# Shaping a minibinder against a flavin reductase

Target, a flavin reductase from Alphaproteobacteria (possibly one domain of it): MRRLASAVTVITAAHAGRRHGMTATAVTSVSSAPPSLLACINRAAGLHDPLVASGRFCINILYADQSEIAEAFGGKLPNDERFSVGAWAASAGGLPFLREAQASIFCDLDLVTPYGTHSVVIGRISDILVAGHVAPLLYQDGRYTVGLGDGIDWVVPI

Starting minibinder, 93 residues: DFEELLELLQLLMSLLGNMSPEFGKKLFKELEKEFKKFNPDIKLEIGKDSKGKILYYIRISAEILSNEELMKELEQMLRDFIEYFEEKKAKNQ

The predicted pose of the binder on its target:
Amino acid sequence: MRRLASAVTVITAAHAGRRHGMTATAVTSVSSAPPSLLACINRAAGLHDPLVASGRFCINILYADQSEIAEAFGGKLPNDERFSVGAWAASAGGLPFLREAQASIFCDLDLVTPYGTHSVVIGRISDILVAGHVAPLLYQDGRYTVGLGDGIDWVVPI
Amino acid sequence: DFEELLELLQLLMSLLGNMSPEFGKKLFKELEKEFKKFNPDIKLEIGKDSKGKILYYIRISAEILSNEELMKELEQMLRDFIEYFEEKKAKNQ
Repeated sequence: MRRLASAVTVITAAHAGRRHGMTATAVTSVSSAPPSLLACINRAAGLHDPLVASGRFCINILYADQSEIAEAFGGKLPNDERFSVGAWAASAGGLPFLREAQASIFCDLDLVTPYGTHSVVIGRISDILVAGHVAPLLYQDGRYTVGLGDGIDWVVPI
Repeated sequence: DFEELLELLQLLMSLLGNMSPEFGKKLFKELEKEFKKFNPDIKLEIGKDSKGKILYYIRISAEILSNEELMKELEQMLRDFIEYFEEKKAKNQ
């Protein structure tokens, strides 16, 4: 069983007509009643203030082969350029989610607690969206599952 | 719990994505039929990725996620479908 805390994610928010996002790796379940999760967000990160102001955010769980997105949102690109990497859609209020994410977890902000350089944020899960890519022959016995978004020619006829 | 549900959903949807488009769509429609009977607030949709390939989506709301009885039933349904899809995948090889 893979834990959510080990997943590479992109946390996204929207505020005042602008999209914000950052890569995060330690998103943890808190409670099942209500369903909720916790993340620690650097208060200096561009995502922080928009997330708090909007009161909504999305956790986009990445596939192993989406490292380009993780890098873009991890500081390789400035905020204004990040959303050019990956296929992003908008939910209510302009909240971005990655169409090709393994899963998108939509959250309403419930608690923000500053601690040192970070805020501990707790979100109530409002919806989850889980996607399955059509990848004919891609996952035949797990070969070449990691490197490709198109998957077509990677499964050698075995 | 929520993490187990998420893992089961990811596995099921990955199995669909590893099937041919024709076969995957057929099985996805079987899922849709059964999930609609189970709870109409579960939404199943077909979309497209950035390259125009088919994506299968399932959306589950907090009303289901916060209901222990519904969660147990949903988890069992997912386990049953995973077993069924594994059997169908093996027969197509």

The site centers on a target strand running from Ile125 to His133. The binder's second strand pairs with it through backbone hydrogen bonds, joining binder Tyr56, Ile58 and Ile60 to target Gly132, Val130 and Ile128. Alongside, the binder's first helix covers target Gln102, Ile105 and Val130, while its third helix reaches target Pro35.

All structures and binding effects described here are computed predictions rather than measurements. Each trial mutates the incumbent, the best binder so far, and is compared with it.

## Trial 1. What does Gln10 to Glu do?

Predicted binding is about unchanged, so the incumbent stays. On the first helix, binder Gln10 hydrogen-bonds to target Gln102. Glutamate still touches that residue but exchanges the hydrogen bond for a salt bridge to target Arg3, plausibly an even trade. Binder Ile58 also loses its side-chain contact with target Val130.

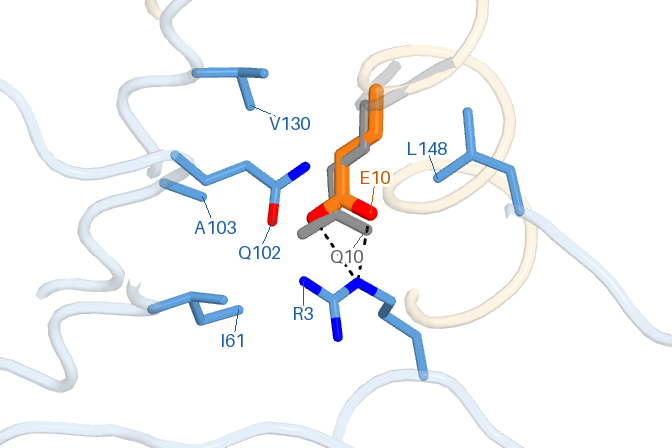
Gln10 to Glu, with the old side chain gray, the new one orange, and target residues including Arg3 and Gln102 blue. Throughout, dashed lines are the polar contacts of just the one model drawn; the text follows the consensus of the predictions, so the two can differ.

## Trial 2. How do Glu3 to Leu, Ile58 to Ala, Ile60 to Met and Ser61 to Pro fare together?

They are predicted to impair binding and are dropped. Leucine at position 3, on the first helix, touches target Leu4 but cannot make glutamate's hydrogen bonds to target Ser29 and the Leu4 backbone. On the second strand, binder Ala58 and Met60 keep their backbone pairing but no longer nestle against target Val130 and Ile128. Position 61 stays peripheral.

The binder also shifts, and its Phe2 leaves target Ile105. Lost hydrogen bonds and a looser nonpolar fit could both contribute.

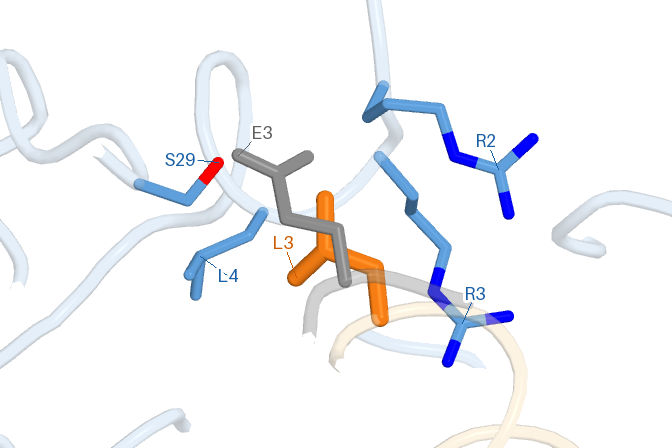
Glu3 to Leu, beside target Arg2, Arg3, Leu4 and Ser29.

## Trial 3. What follows from Phe2 to Val, Gly17 to Gln and Ile54 to Tyr?

The result is a predicted loss, and the incumbent stands. Binder Phe2, early in the first helix, spans target Ile105, Ile125 and Ile128, whereas the smaller valine reaches only Ile125. Farther along that helix, Gln17 meets target Gly132 and His133, and on the second strand Tyr54 pairs with the backbone of target Val134.

The binder moves, however, and its Ile58 and Ile60 side chains lose their target contacts. The additions apparently cannot make up for reduced hydrophobic burial, though no mutation is isolated.

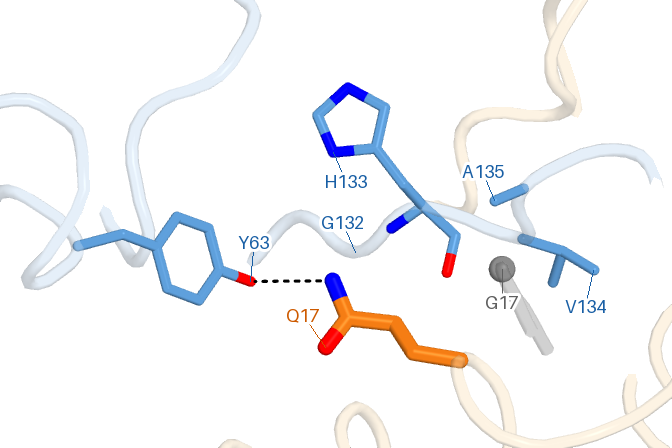
Gly17 to Gln, near target Gly132, His133 and Val134.

## Trial 4. What happens with Met13 to Trp?

Predicted binding is weaker, so methionine stays. From the first helix, binder Met13 rests against target Val130 and Ala131. Tryptophan keeps both, reaches target Gly132 and hydrogen-bonds to the Val130 backbone. Elsewhere, binder Glu3 sits less closely against target Ser29. These contacts do not readily explain the loss, although a bulky, rigid ring may be harder to accommodate than flexible methionine.

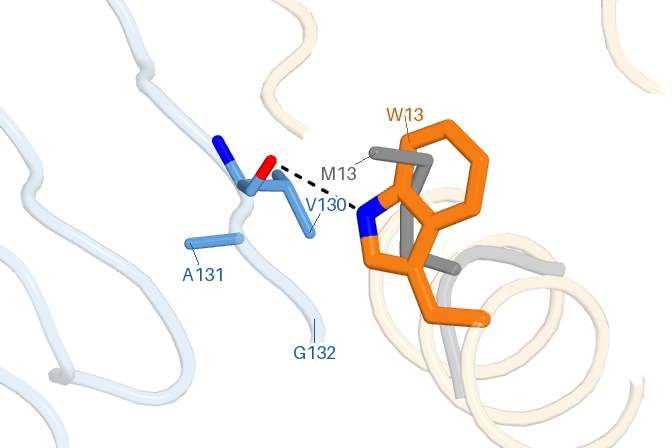
Met13 to Trp, with target Val130, Ala131 and Gly132.

## Trial 5. What is the effect of Leu6 to Met, Lys48 to Glu and Tyr57 to Lys?

There is no clear predicted gain or loss, and the set is not kept. Met6, on the binder's first helix, gains contact with target Val130. Position 48, on the first strand, bonds to target Arg99 through its backbone, so that bond survives the charge reversal.

On the second strand, binder Lys57 still touches target Leu129 but gives up tyrosine's contact with target Ala131 and its hydrogen bond to the Arg99 backbone. It also puts a positive charge near that arginine. Opposing effects may cancel.

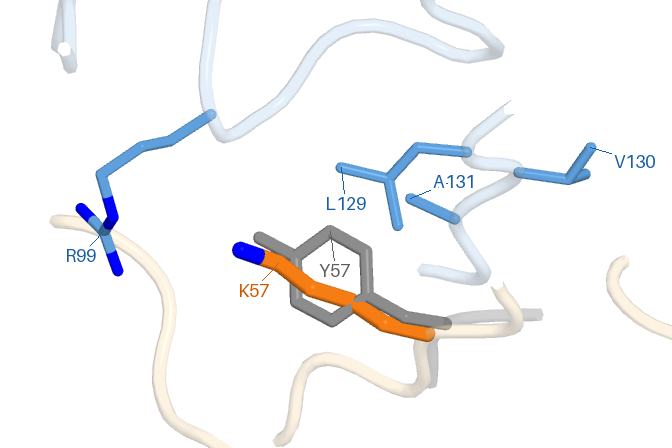
Tyr57 to Lys, beside target Arg99, Leu129 and Ala131.

## Trial 6. What comes of Leu9 to Asp, Gln10 to Ile, Gly17 to Gln and Tyr57 to Phe?

The combination is predicted to weaken binding and is discarded. On the binder's first helix, Asp9 sets a charge against nonpolar target Val130, Ile10 gives up the hydrogen bond to target Gln102, and Gln17 makes little contact. Binder Phe57 lacks the hydroxyl that bonds to the backbone of target Arg99.

The binder shifts, loosening its third helix from target Pro35 and Ile128. Stripping water from aspartate is costly, which makes position 9 a plausible but unproven cause.

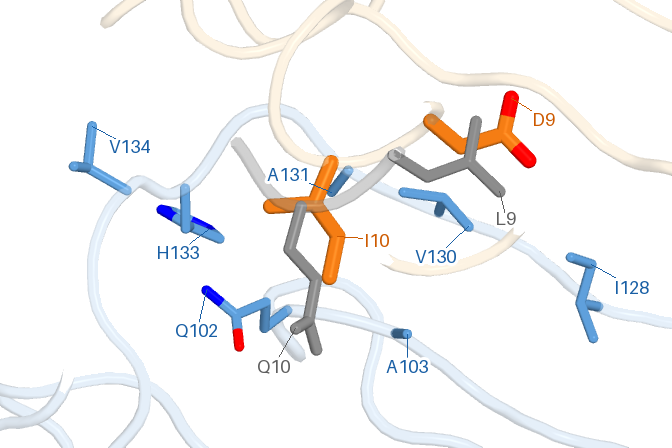
Gln10 to Ile and Leu9 to Asp, near target Gln102, Ala103 and Val130.

## Trial 7. How does the design respond to Phe2 to Asn, Glu3 to Trp, Ser50 to Gln and Arg59 to Val?

Predicted binding is reduced, and the incumbent remains. Small, polar Asn2 on the binder abandons the target's isoleucine cluster. Binder Trp3 covers target Leu4, Ser29 and Ile105 but forfeits glutamate's hydrogen bonds. In the binder's loop, Gln50 trades a backbone bond to target Glu100 for contact with target Gly86 and Ala87, while second-strand Val59 meets target Asp127 and Leu129.

As in trial 3, the binder moves and its Ile58 and Ile60 side chains disengage. This suggests that Phe2 is an anchor, though it is never mutated alone.

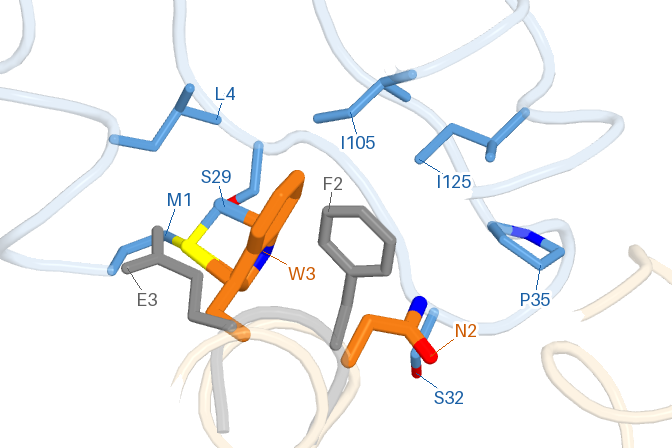
Glu3 to Trp and Phe2 to Asn, with target Leu4, Ser29, Ile105 and Ile125.

## Trial 8. What does Glu7 to Gln do?

It leaves predicted binding much the same and is not adopted. Binder Glu7, on the first helix, only grazes target Arg2 in this model, and glutamine finds no lasting partner. There seems to be little interaction to lose.

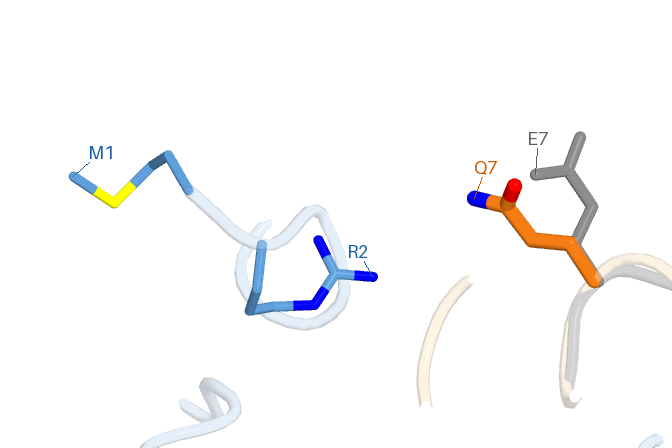
Glu7 to Gln, near target Met1 and Arg2.

## Trial 9. How does Leu55 to Met fare?

It is predicted to improve binding, and this design becomes the incumbent. Binder Leu55, on the second strand, leans against target His133. Methionine keeps that contact and also reaches target Glu100. Its longer, unbranched side chain probably bridges the two more easily.

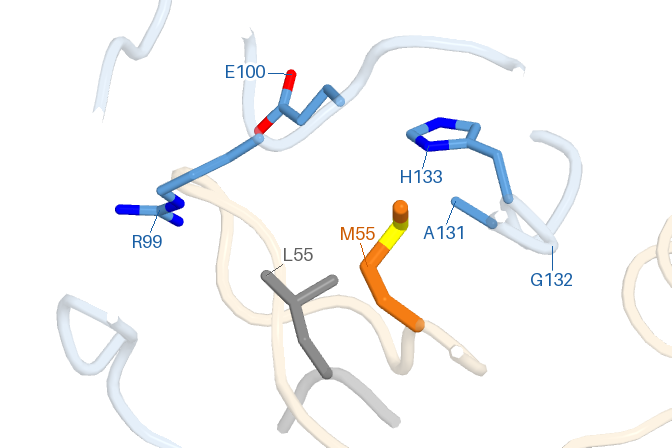
Leu55 to Met, beside target Glu100 and His133.

## Trial 10. What follows from Asn18 to Ser, Arg59 to Tyr, Ala62 to Ser and Ser66 to Asp?

Together they give a predicted gain, and all are carried forward. In the incumbent, binder Arg59 forms a salt bridge with target Asp127 and reaches target Pro157 and Ile158. Tyrosine hydrogen-bonds to Asp127 instead and lies against it and target Val156, Pro157 and Ile158. An aromatic ring plausibly suits this nonpolar tail, although the gain belongs to the whole set.

Binder Ser18, on the first helix, has no persistent target contact. On the third helix, Ser62 preserves the backbone bond to target Ser126, and Asp66 largely lets go of target Pro35.

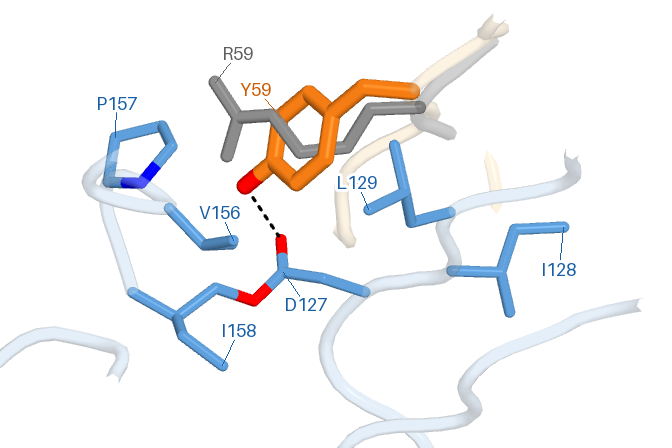
Arg59 to Tyr, with target Asp127, Val156, Pro157 and Ile158.

## Trial 11. What happens with Gln10 to Met, Glu45 to Asp and Lys51 to Arg?

Predicted binding is stronger, making this the new incumbent. Binder Met10 stays against target Gln102 without the former hydrogen bond. On the first strand, binder Asp45 keeps contact with target Trp154 and bonds to the backbone of target Asp153, despite their like charges.

In the binder's loop, Lys51 hardly meets the target, whereas arginine bonds to the backbone of target Pro136 and rests on Leu137. Binder Phe2, Lys43 and Ile58 gain contacts too. The broader interface may explain the result, but the mutations' shares cannot be separated.

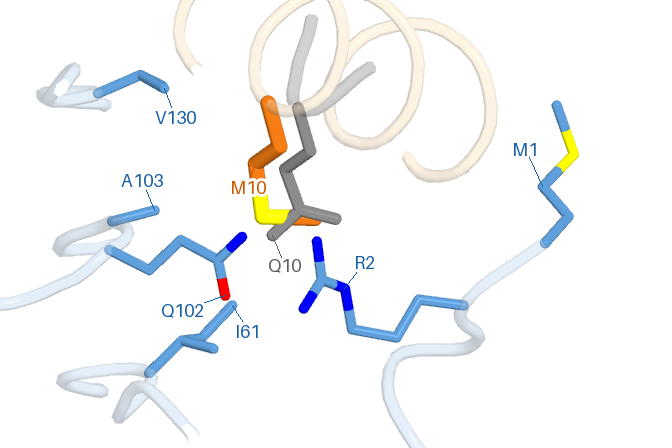
Gln10 to Met, near target Gln102, Ala103 and Val130.

## Trial 12. What is the effect of Asp45 to Glu?

This reversal leaves predicted binding essentially unchanged, so aspartate stays. The longer glutamate loses the contacts with target Asp153 and Trp154, but also escapes the nearby negative charge. Position 45 therefore seems unlikely to account for the preceding gain.

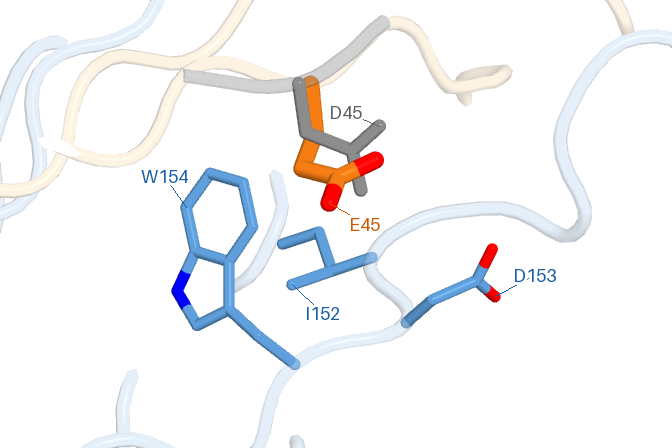
Asp45 to Glu, beside target Ile152, Asp153 and Trp154.

## Trial 13. What comes of Tyr57 to Leu?

Predicted binding holds about level, and tyrosine is retained. Leucine keeps target Leu129 and Ala131 covered, exchanges target Ile152 for Trp154, and loses the hydrogen bond to the backbone of target Arg99. That bond appears dispensable, consistent with trial 5.

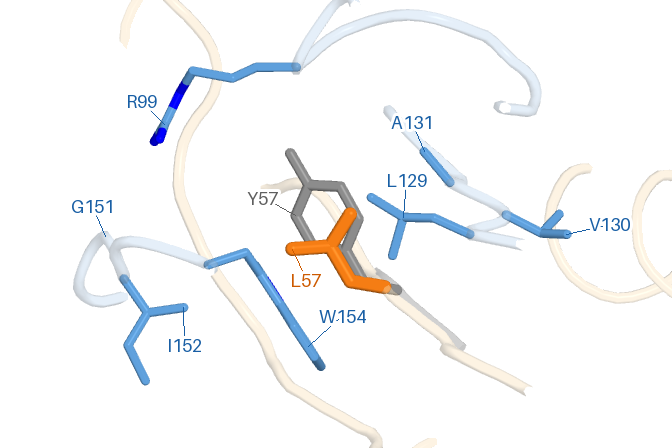
Tyr57 to Leu, with target Arg99, Leu129, Ala131 and Trp154.

## Trial 14. How does Asp1 to Asn fare?

No appreciable change in binding is predicted, and the incumbent stays. At the binder's N-terminal tip, either residue merely brushes target Ser32, so the charge probably matters little.

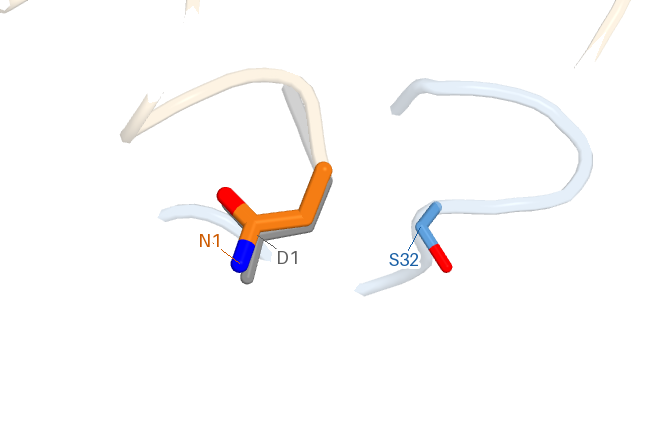
Asp1 to Asn, near target Ser32.

## Trial 15. What does Ser61 to Asp do?

Predicted binding is about the same, and serine is kept. Binder Ser61, at the end of the second strand, only skims target Ser126 and Asp127. Aspartate brings a like charge near Asp127, while binder Asp45 loses both its bond and its charge conflict with target Asp153. Water may screen the new repulsion at this edge.

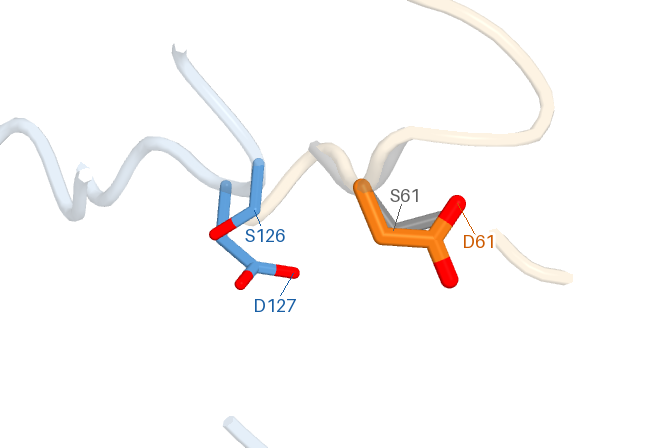
Ser61 to Asp, beside target Ser126 and Asp127.

## The resulting design

The best design overall comes from trial 11: DFEELLELLMLLMSLLGSMSPEFGKKLFKELEKEFKKFNPDIKLDIGKDSRGKIMYYIYISSEILDNEELMKELEQMLRDFIEYFEEKKAKNQ

It carries Gln10 to Met, Asn18 to Ser, Glu45 to Asp, Lys51 to Arg, Leu55 to Met, Arg59 to Tyr, Ala62 to Ser and Ser66 to Asp. Its predicted binding is far stronger than the starting design's, and its interface is modelled with confidence.

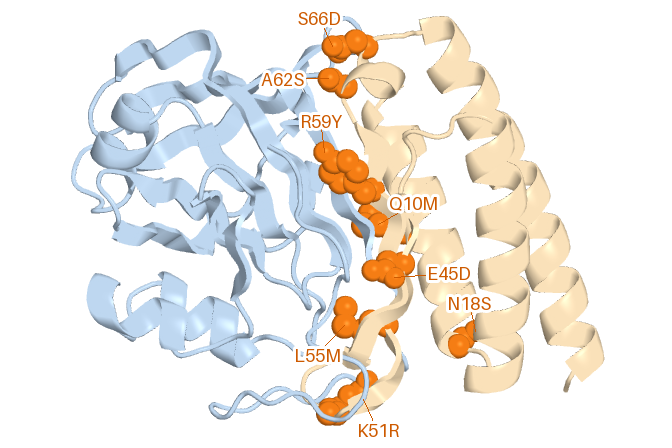
The final complex, with the target pale blue, the binder pale orange, and side chains that differ from the start as orange spheres.

## What this target wants from a binder

The predictions favor backbone pairing from binder positions 56, 58, 60 and 62, supported by hydrophobic side chains. That means a large nonpolar residue such as Phe2 on the target's isoleucine cluster, binder Leu9 and flexible Met13 over target Val130, and isoleucines at 58 and 60. Binder Glu3 adds hydrogen bonds nearby. Except at position 13, these preferences are inferred from combined mutations.

Around this core, the predictions favor extra reach. Methionine at binder position 55 is the only gain shown in isolation, while tyrosine at 59 and arginine at 51 belong to favorable sets. Positions 1, 7, 10, 45, 57 and 61 tolerate the single mutations tried.

The predictions argue against tryptophan at 13 and, less directly, against shrinking position 2 or 58, making position 3 hydrophobic, or placing a charge at 9. Every combination that shifts the binder on the target is predicted to weaken binding, so new contacts are best added with the core left in place.